User: The target is a dynactin domain-containing protein from Spirurina.

Target sequence: MRREHVTKSHKAEQWAQCAKFNYLLNALECVLRKFESAVQHCSVERLSRLAQLQLEMAAQERMIDQYIDLLKTDHLDENTSSANLEKGITYFQELFGILI

Starting nanobody binder, numbered sequentially like the target: QVQLQESGGGLVQAGGSLRLSCAASGRTSGLLIMAWFRQTPGKEREFVAAIIWRSNRTLYADSVKGRLTISRGNAKNTVSLQMNVLKPDDTAVYYCAAFIRRGLRLKTYWGQGTQVTVSS

The two are predicted to dock like this:
């Protein structure tokens, strides 16, 4: 009884956290789609700026890859913070909004 | 994985011409932009020219307008940079770049570079 109750509570919390991460990754997908559409009107200044930021962008991409791997391997749980992914999404939203 | 290979660099007298080429190989789906950058020692990479893959829109730095022309090459996923009326200030390593979206990643790939030297 107690073990099953605690186990069911942790499974629900884990499921909710995984759903949150999938939602956040879908939001990132939308940001990237907007960037792809906007790139058709990209200026010289913005393209040069984007290339200068490649190391910073690569760091964000590596962090995102880690969360994707956690989801794929079923190692993401309720104790996995979403804070860095949320900051990464905001980073790309602001970067693309200012540069494009 | 994408690999970029530049070719066509070399030594040329001022006023001369060179044609650079870059071929992208590997998984090139999601290609957005192919571009040329250049770099002199001690300076940051400088944008030269780009072509936006879907629309064929071309972009040029002010310093090279009218002298350099980017175009698609004959082979798949290739670009060329026709360089005319070259000046000593054009001396640099020229890097090909590809901006590619792959799923939830936005990747920039760089070639190894090709040296262009313009002598007085």
């Amino acid at each position: 009884m107690r073990r099953e109750h605690v186990t069911k509570s942790h499974k629900a919390e884990q499921w909710a956290q995984c759903a949150k991460f999938n939602y956040l990754l879908n939001a990132l997908e939308c940001v990237l789609r907007k960037f792809e559409s906007a790139v058709q009107h990209c200026s010289v200044e913005r393209l040069s700026r984007l290339a200068q930021l490649q190391l910073e962008m690569a760091a964000q991409e590596r962090m995102i890859d880690q969360y994707i791997d956690l989801l794929k391997t079923d190692h993401l749980d309720e104790n996995t913070s979403s804070a860095n992914l949320e900051k990464g999404i905001t980073y790309f939203q602001e970067l693309f909004g200012i540069l494009i | 994985q994408v690999q970029l290979q530049e070719s066509g660099g070399g030594l040329v007298q001022a006023g001369g011409s060179l044609r650079l080429s870059c071929a992208a190989s590997g998984r090139t789906s999601g290609l957005l932009i192919m571009a040329w950058f250049r770099q002199t020692p001690g300076k940051e990479r400088e944008f030269v020219a780009a072509i936006i893959w879907r629309s064929n829109r071309t972009l040029y730095a002010d310093s090279v307008k009218g002298r350099l022309t980017i175009s698609r090459g004959n082979a798949k996923n290739t670009v060329s940079l026709q360089m005319n009326v070259l000046k000593p200030d054009d001396t640099a390593v020229y890097y090909c770049a590809a901006f590619i979206r792959r799923g939830l990643r936005l990747k920039t790939y760089w070639g190894q570079g090709t040296q262009v030297t313009v002598s007085s």

Expert: All structures and binding outcomes here are computer predictions rather than measurements.

User: After G103P, does the binder bind the target more or less avidly?

Expert: More avidly, the prediction suggests. This CDR3 position only grazes target E29 with either residue, but neighboring binder L104 gains a backbone hydrogen bond to E29, while binder L106 loses one to target E61. Proline restricts the backbone and may hold the loop in a useful shape. This mutant becomes the incumbent.

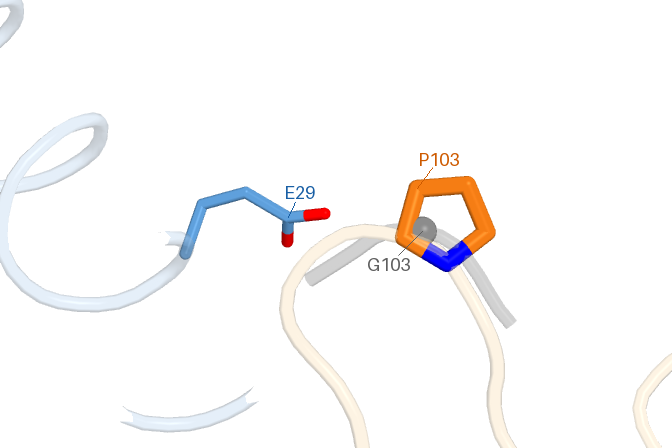
G103P beside target E29, with the old side chain gray, the new one orange and target residues blue. Each close-up shows one of several predicted models, with close polar atoms joined by dashes; the description keeps to bonds found in a majority of the models.

User: Consider R105H. Does it raise, lower or preserve binding?

Expert: It lowers predicted binding. Binder R105, in CDR3, forms a salt bridge with target D65. Histidine, shorter and mostly uncharged, offers a hydrogen bond instead, probably a poorer match for the carboxylate. Binder R101 and L104 also lose their polar links to target E29.

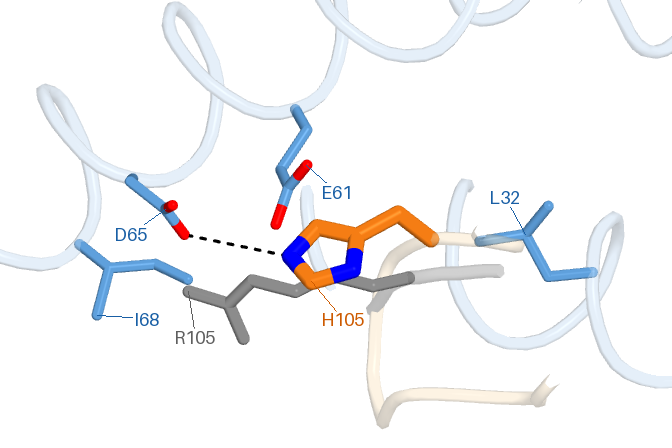
R105H with target L32, E61, D65 and I68.

User: What's the effect of S55G+R102P+P103G?

Expert: Negative, and strongly so in the model, which finds no reliable bound arrangement. The mutations remove the serine that hydrogen-bonds to target Q40 and shift proline one place earlier in CDR3. That could reshape the loop, but their effects can't be separated.

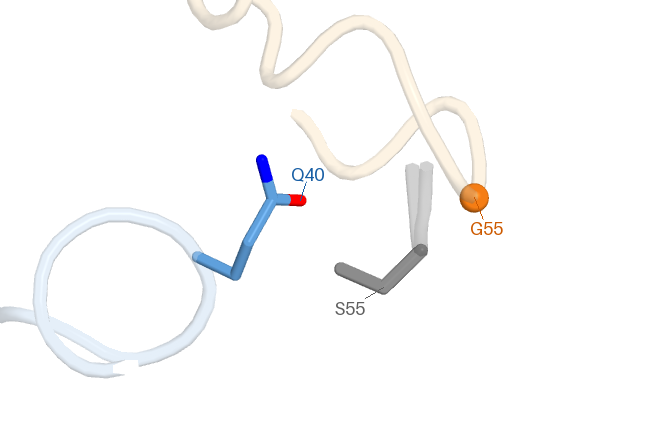
S55G with target Q40.

User: Claim: I52L+S55T+P103H and the incumbent bind about equally. True or false?

Expert: False; the mutant is predicted to bind far worse. In CDR2, binder L52 keeps the isoleucine's contact with target Q40 but loses V39, and T55 lacks the serine's hydrogen bond to Q40. With the proline replaced, binder L104 also loses its backbone bond to target E29. New backbone bonds to Q40 apparently don't compensate.

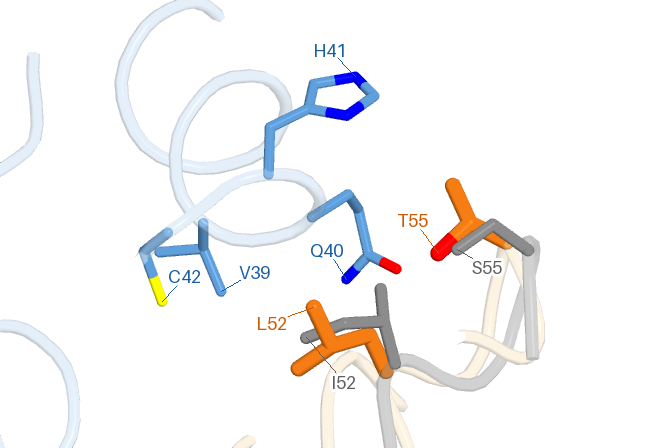
I52L and S55T with target V39, Q40, H41 and C42.

User: Does R57L disrupt association with the target?

Expert: Yes, predicted association suffers. Binder R57 reaches from CDR2 to hydrogen-bond with the backbone of target Q40 and C42 while resting against H41. Leucine only brushes this site, and its side chain can't donate hydrogen bonds, which likely explains the loss.

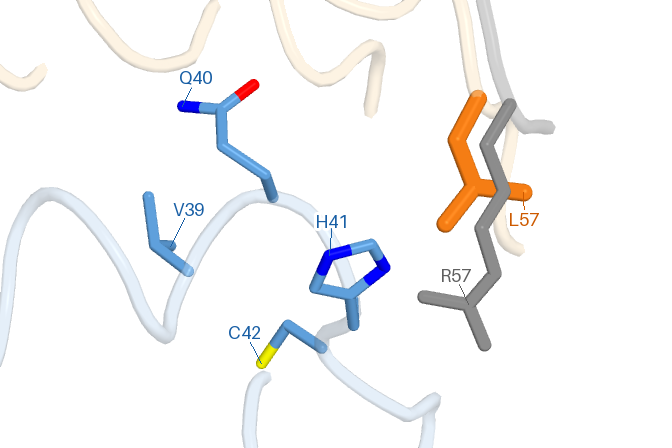
R57L with target V39, Q40, H41 and C42.

User: How would A50V change the interaction?

Expert: It would be expected to weaken it. Valine at this CDR2 position presses against target L47, which alanine hardly reaches. However, binder I33 and F47 lose their own contact with that leucine, and binder S55 loses its bond to target Q40. The extra bulk seems to displace useful neighbors.

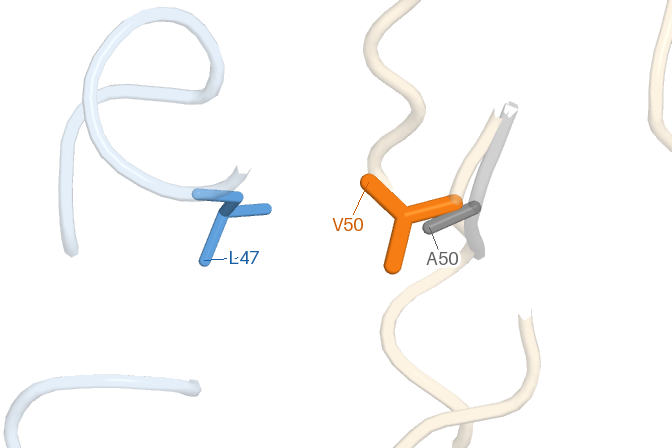
A50V near target L47, with the old binder overlaid on the new pose.

User: With R105L, is binding more or less avid?

Expert: Far less avid, by prediction, and the model can't place the binder with any certainty. Leucine can't replace the arginine's salt bridge to target D65. Since histidine also falls short here, this acidic site appears to favor a long, positively charged partner.

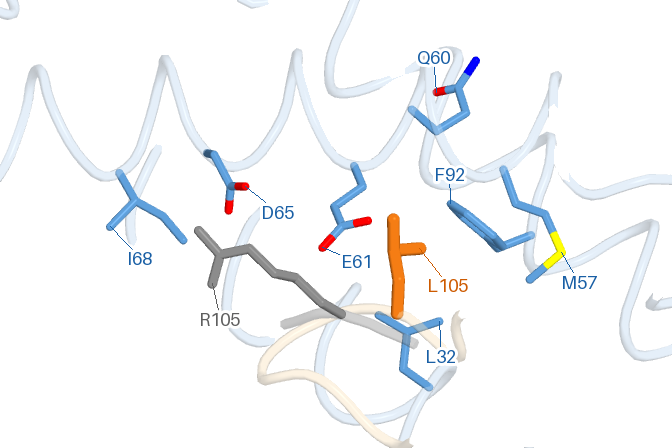
R105L with target L32, M57, Q60, E61, D65, I68 and F92.

User: Take K107G+T108A. Is binding raised, lowered or preserved?

Expert: Raised, in the prediction. Binder position 107 gives up its salt bridge to target E61, but binder R102 takes over that pairing and Y109 adds a hydrogen bond to E61. Binder A108 settles against target Q54, and R105 against target I64. The smaller residues may let CDR3 reseat itself, though neither can be credited alone. This is the new incumbent.

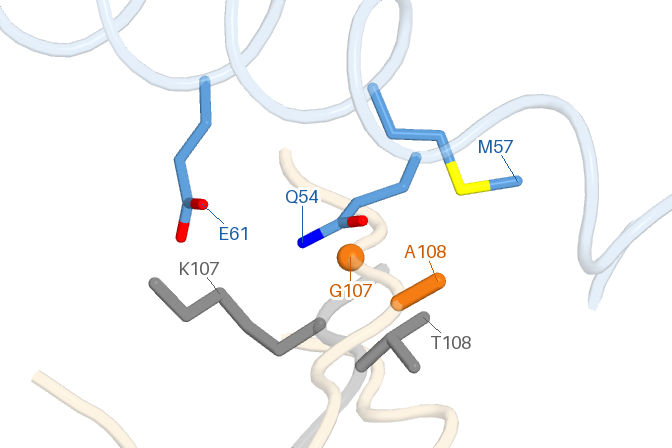
K107G and T108A with target Q54, M57 and E61.

User: What does R102L do to binding?

Expert: Negative, as modelled. The salt bridge that binder R102 now makes with target E61 disappears, and leucine finds no lasting partner. Binder R105 also slips off target I64. Positive charge seems to matter here too.

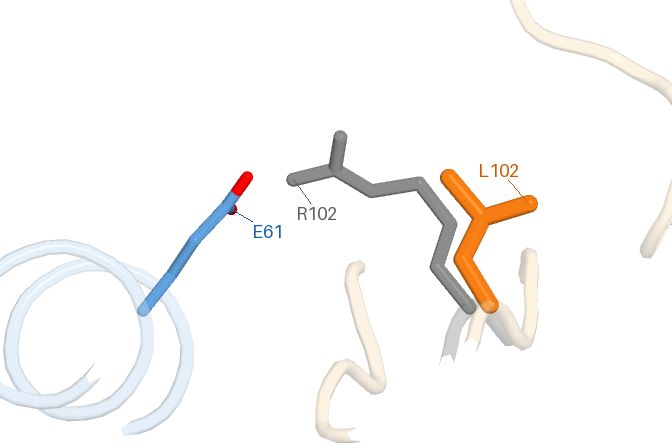
R102L with target E61.

User: True or false: I52P+P103G binds about as well as the incumbent?

Expert: False; its computed binding is much worse. Binder P52 still touches target Q40, and nearby backbone groups gain hydrogen bonds to it. But in CDR3, binder L104 loses its backbone bond to target E29, R105 leaves target I64, and L106 leaves target M57. That fits a supporting role for P103, although I52P may share the blame.

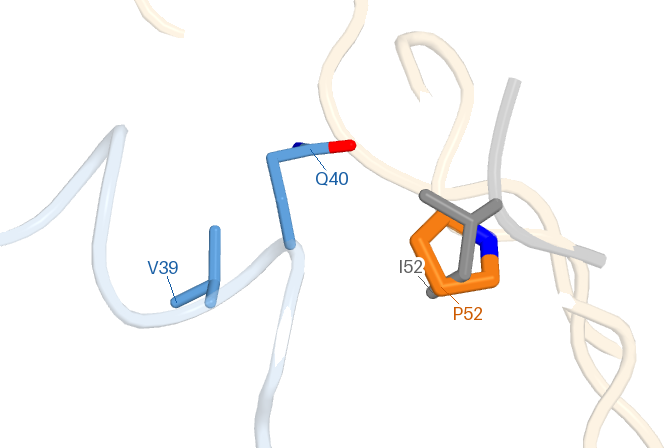
I52P with target V39 and Q40.

User: Is association disrupted by S55R?

Expert: No, predicted association is essentially unaffected. In the incumbent, binder S55 no longer has a stable target contact. Arginine reaches far enough to lie against target Q40, but this brings no evident gain, so the incumbent keeps serine.

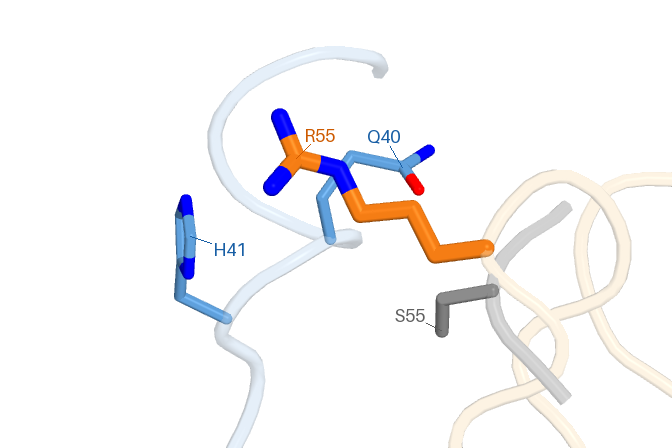
S55R with target Q40 and H41.

User: What would L32T+R101Y do to the interaction?

Expert: They would weaken it, according to the model. In CDR1, binder L32 rests on target E36 and V39, which threonine merely skims. In CDR3, binder R101 forms salt bridges with target E29 and E36. Tyrosine hydrogen-bonds to E29 and lies along target L32, R33 and E36, but has no charge. Either loss could be responsible.

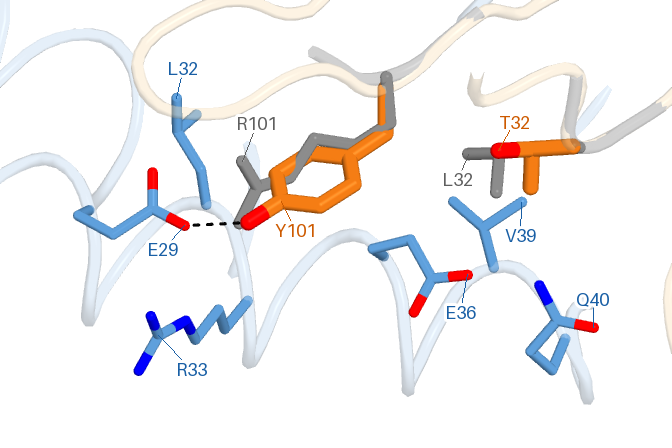
R101Y and L32T with target E29, L32, R33, E36, V39 and Q40.

User: After I33S, does the binder hold on more or less avidly?

Expert: Less avidly, the model indicates. Binder I33, in CDR1, covers the hydrophobic target residues V39 and L47. Serine is small and polar and scarcely reaches L47, probably leaving this patch poorly buried.

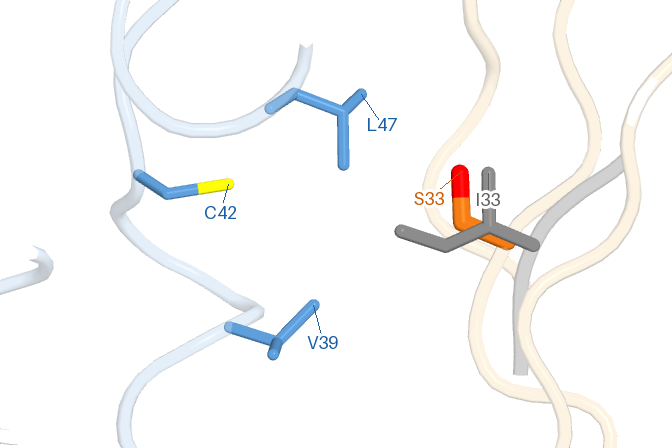
I33S with target V39, C42 and L47.

User: Consider S55R+F99L+L104Y. Does binding rise, fall or hold?

Expert: Predicted binding rises greatly, making this the incumbent. Binder R55 lies against target Q40 and H41 and hydrogen-bonds to H41. In CDR3, L99 trades the phenylalanine's contacts with target L47, L50 and A51 for F35 and M57. Binder Y104 keeps the contacts with target L25 and E29, backbone bond included, and touches I68 instead of I64. Binder R102 adds a salt bridge to target D65.

Because S55R alone is neutral, the gain probably needs one or both CDR3 mutations, perhaps through a better fit to the hydrophobic surface.

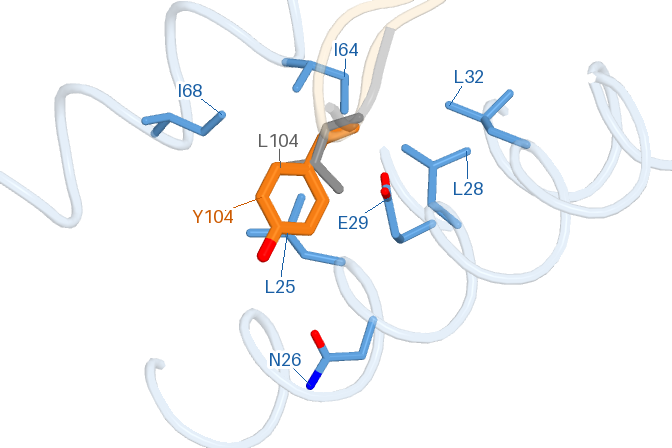
L104Y with target L25, N26, L28, E29, L32, I64 and I68.

User: And the effect of L59W?

Expert: Negative, and the predicted drop is large. Binder L59, in CDR2, sits on target V44. Tryptophan spreads across target H41 through V44 and onto L47, while binder R57 loses its contact with H41 and its bond to the C42 backbone. The big ring appears to crowd out that arginine.

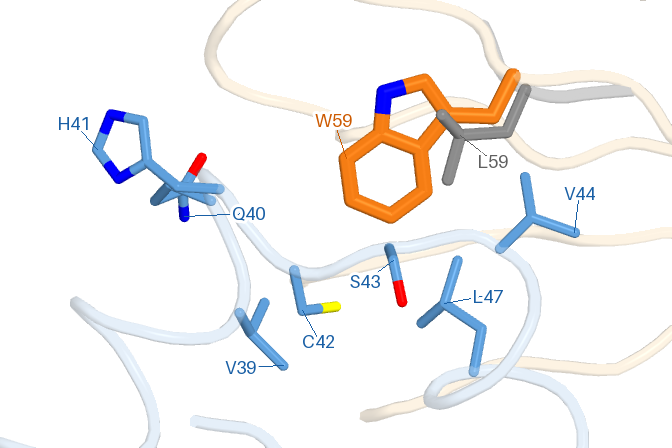
L59W with target V39, Q40, H41, C42, S43, V44 and L47.

User: Claim: R55G+R102P+Y104L matches the incumbent. True or false?

Expert: False; it is expected to bind worse. Binder G55 loses hold of target Q40 and H41, and P102 forfeits the salt bridges to target E61 and D65. Binder L104 retains the tyrosine's partners. That points toward the lost arginines, consistent with R102L, though no mutation is isolated here.

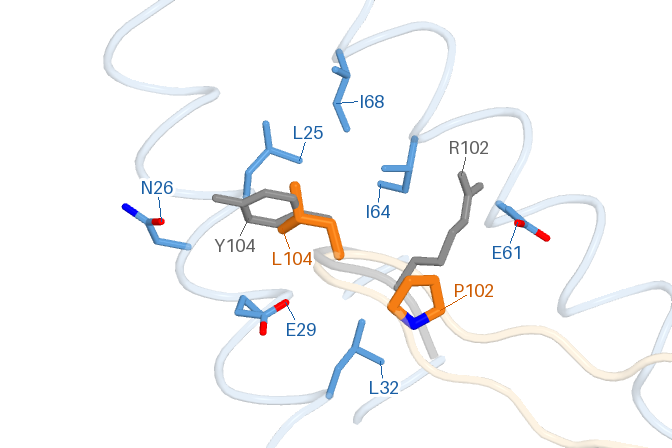
Y104L and R102P with target L25, N26, E29, L32, E61, I64 and I68.

User: Does L59M+L99V disrupt association?

Expert: Yes, modelled association is weaker. Binder M59 keeps target V44 and adds C42, S43 and L47, while V99 loses the leucine's contacts with target F35 and M57. Valine may simply be too short, but the methionine could also hurt, since wider contact doesn't help tryptophan at that position.

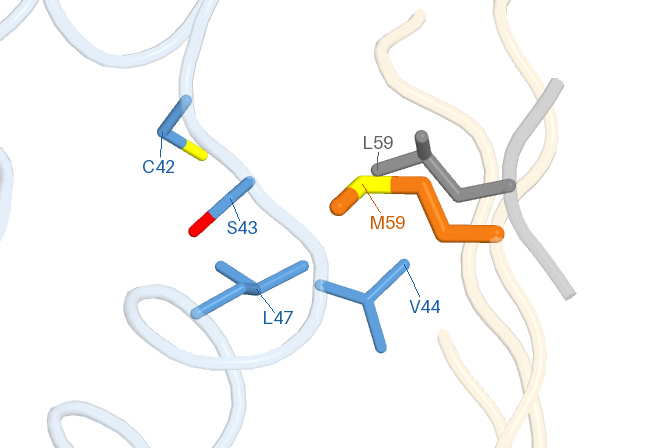
L59M with target C42, S43, V44 and L47.

User: How would L106F alter the interaction?

Expert: It is predicted to weaken it. Binder L106, in CDR3, nestles among target L32, F35, M57 and F92. Phenylalanine keeps these and adds E36, but binder L99 loses target F35 and M57, and R102 loses its salt bridge to target D65. The pocket seems too tight for the ring unless neighbors move.

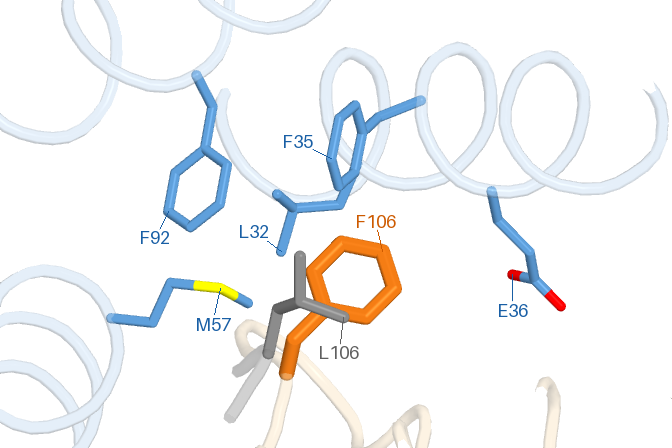
L106F with target L32, F35, E36, M57 and F92.

User: After I33D+R55E+L106Y, is binding more or less avid?

Expert: Much less avid in the prediction, with no dependable complex emerging. I33D brings charge to a position facing hydrophobic target V39, R55E reverses the charge beside target Q40 and H41, and L106Y puts a bulky ring where phenylalanine already fares poorly. Any of them could contribute.

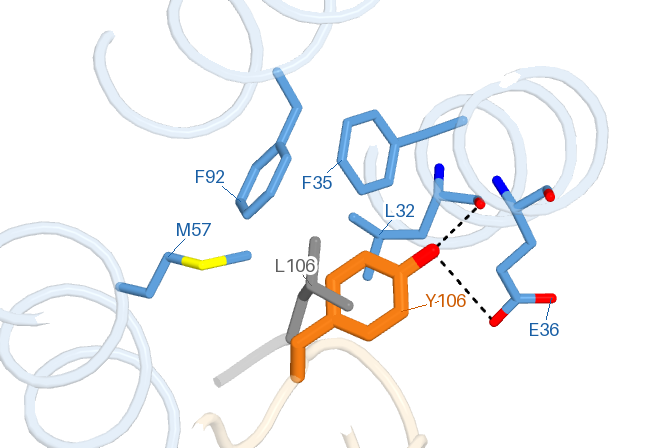
L106Y with target L32, F35, E36, M57 and F92.

User: Which design comes out best overall?

Expert: The one carrying S55R+F99L+G103P+L104Y+K107G+T108A. It is predicted to bind far better than the starting nanobody, with a confidently modelled interface.

Final sequence: QVQLQESGGGLVQAGGSLRLSCAASGRTSGLLIMAWFRQTPGKEREFVAAIIWRRNRTLYADSVKGRLTISRGNAKNTVSLQMNVLKPDDTAVYYCAALIRRPYRLGAYWGQGTQVTVSS

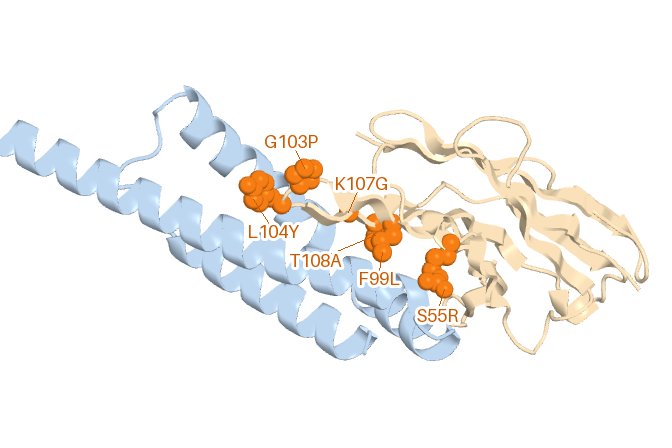
The final complex, with the target pale blue, the binder pale orange and side chains that differ from the start as orange spheres.

User: What does this target want from a binder?

Expert: The predictions favor a positively charged CDR3 facing the acidic residues on the target's helices. Binder R102 pairs with target E61 and D65, and R105 with D65; replacing either alone lowers predicted binding. Binder R101 pairs with target E29 and E36, though it is only tested alongside another mutation.

They also favor hydrophobic side chains of moderate size: binder L106 among target L32, F35, M57 and F92, I33 on target V39, and L59 on target V44. Binder L99, against target F35 and M57, and Y104, against target L25 and I68, belong to the best combination, but their separate contributions are unknown.

In CDR2, binder position 57 appears to need a long hydrogen-bond donor, such as arginine, for the backbone of target Q40 and C42. In CDR3, proline at 103 and the small G107 and A108 pair seem to help position the loop.

The predictions argue against removing those arginines, putting a small polar residue at binder position 33, or adding bulk at 50, 59 or 106. At those crowded sites, a larger side chain touches more of the target but costs its neighbors their contacts.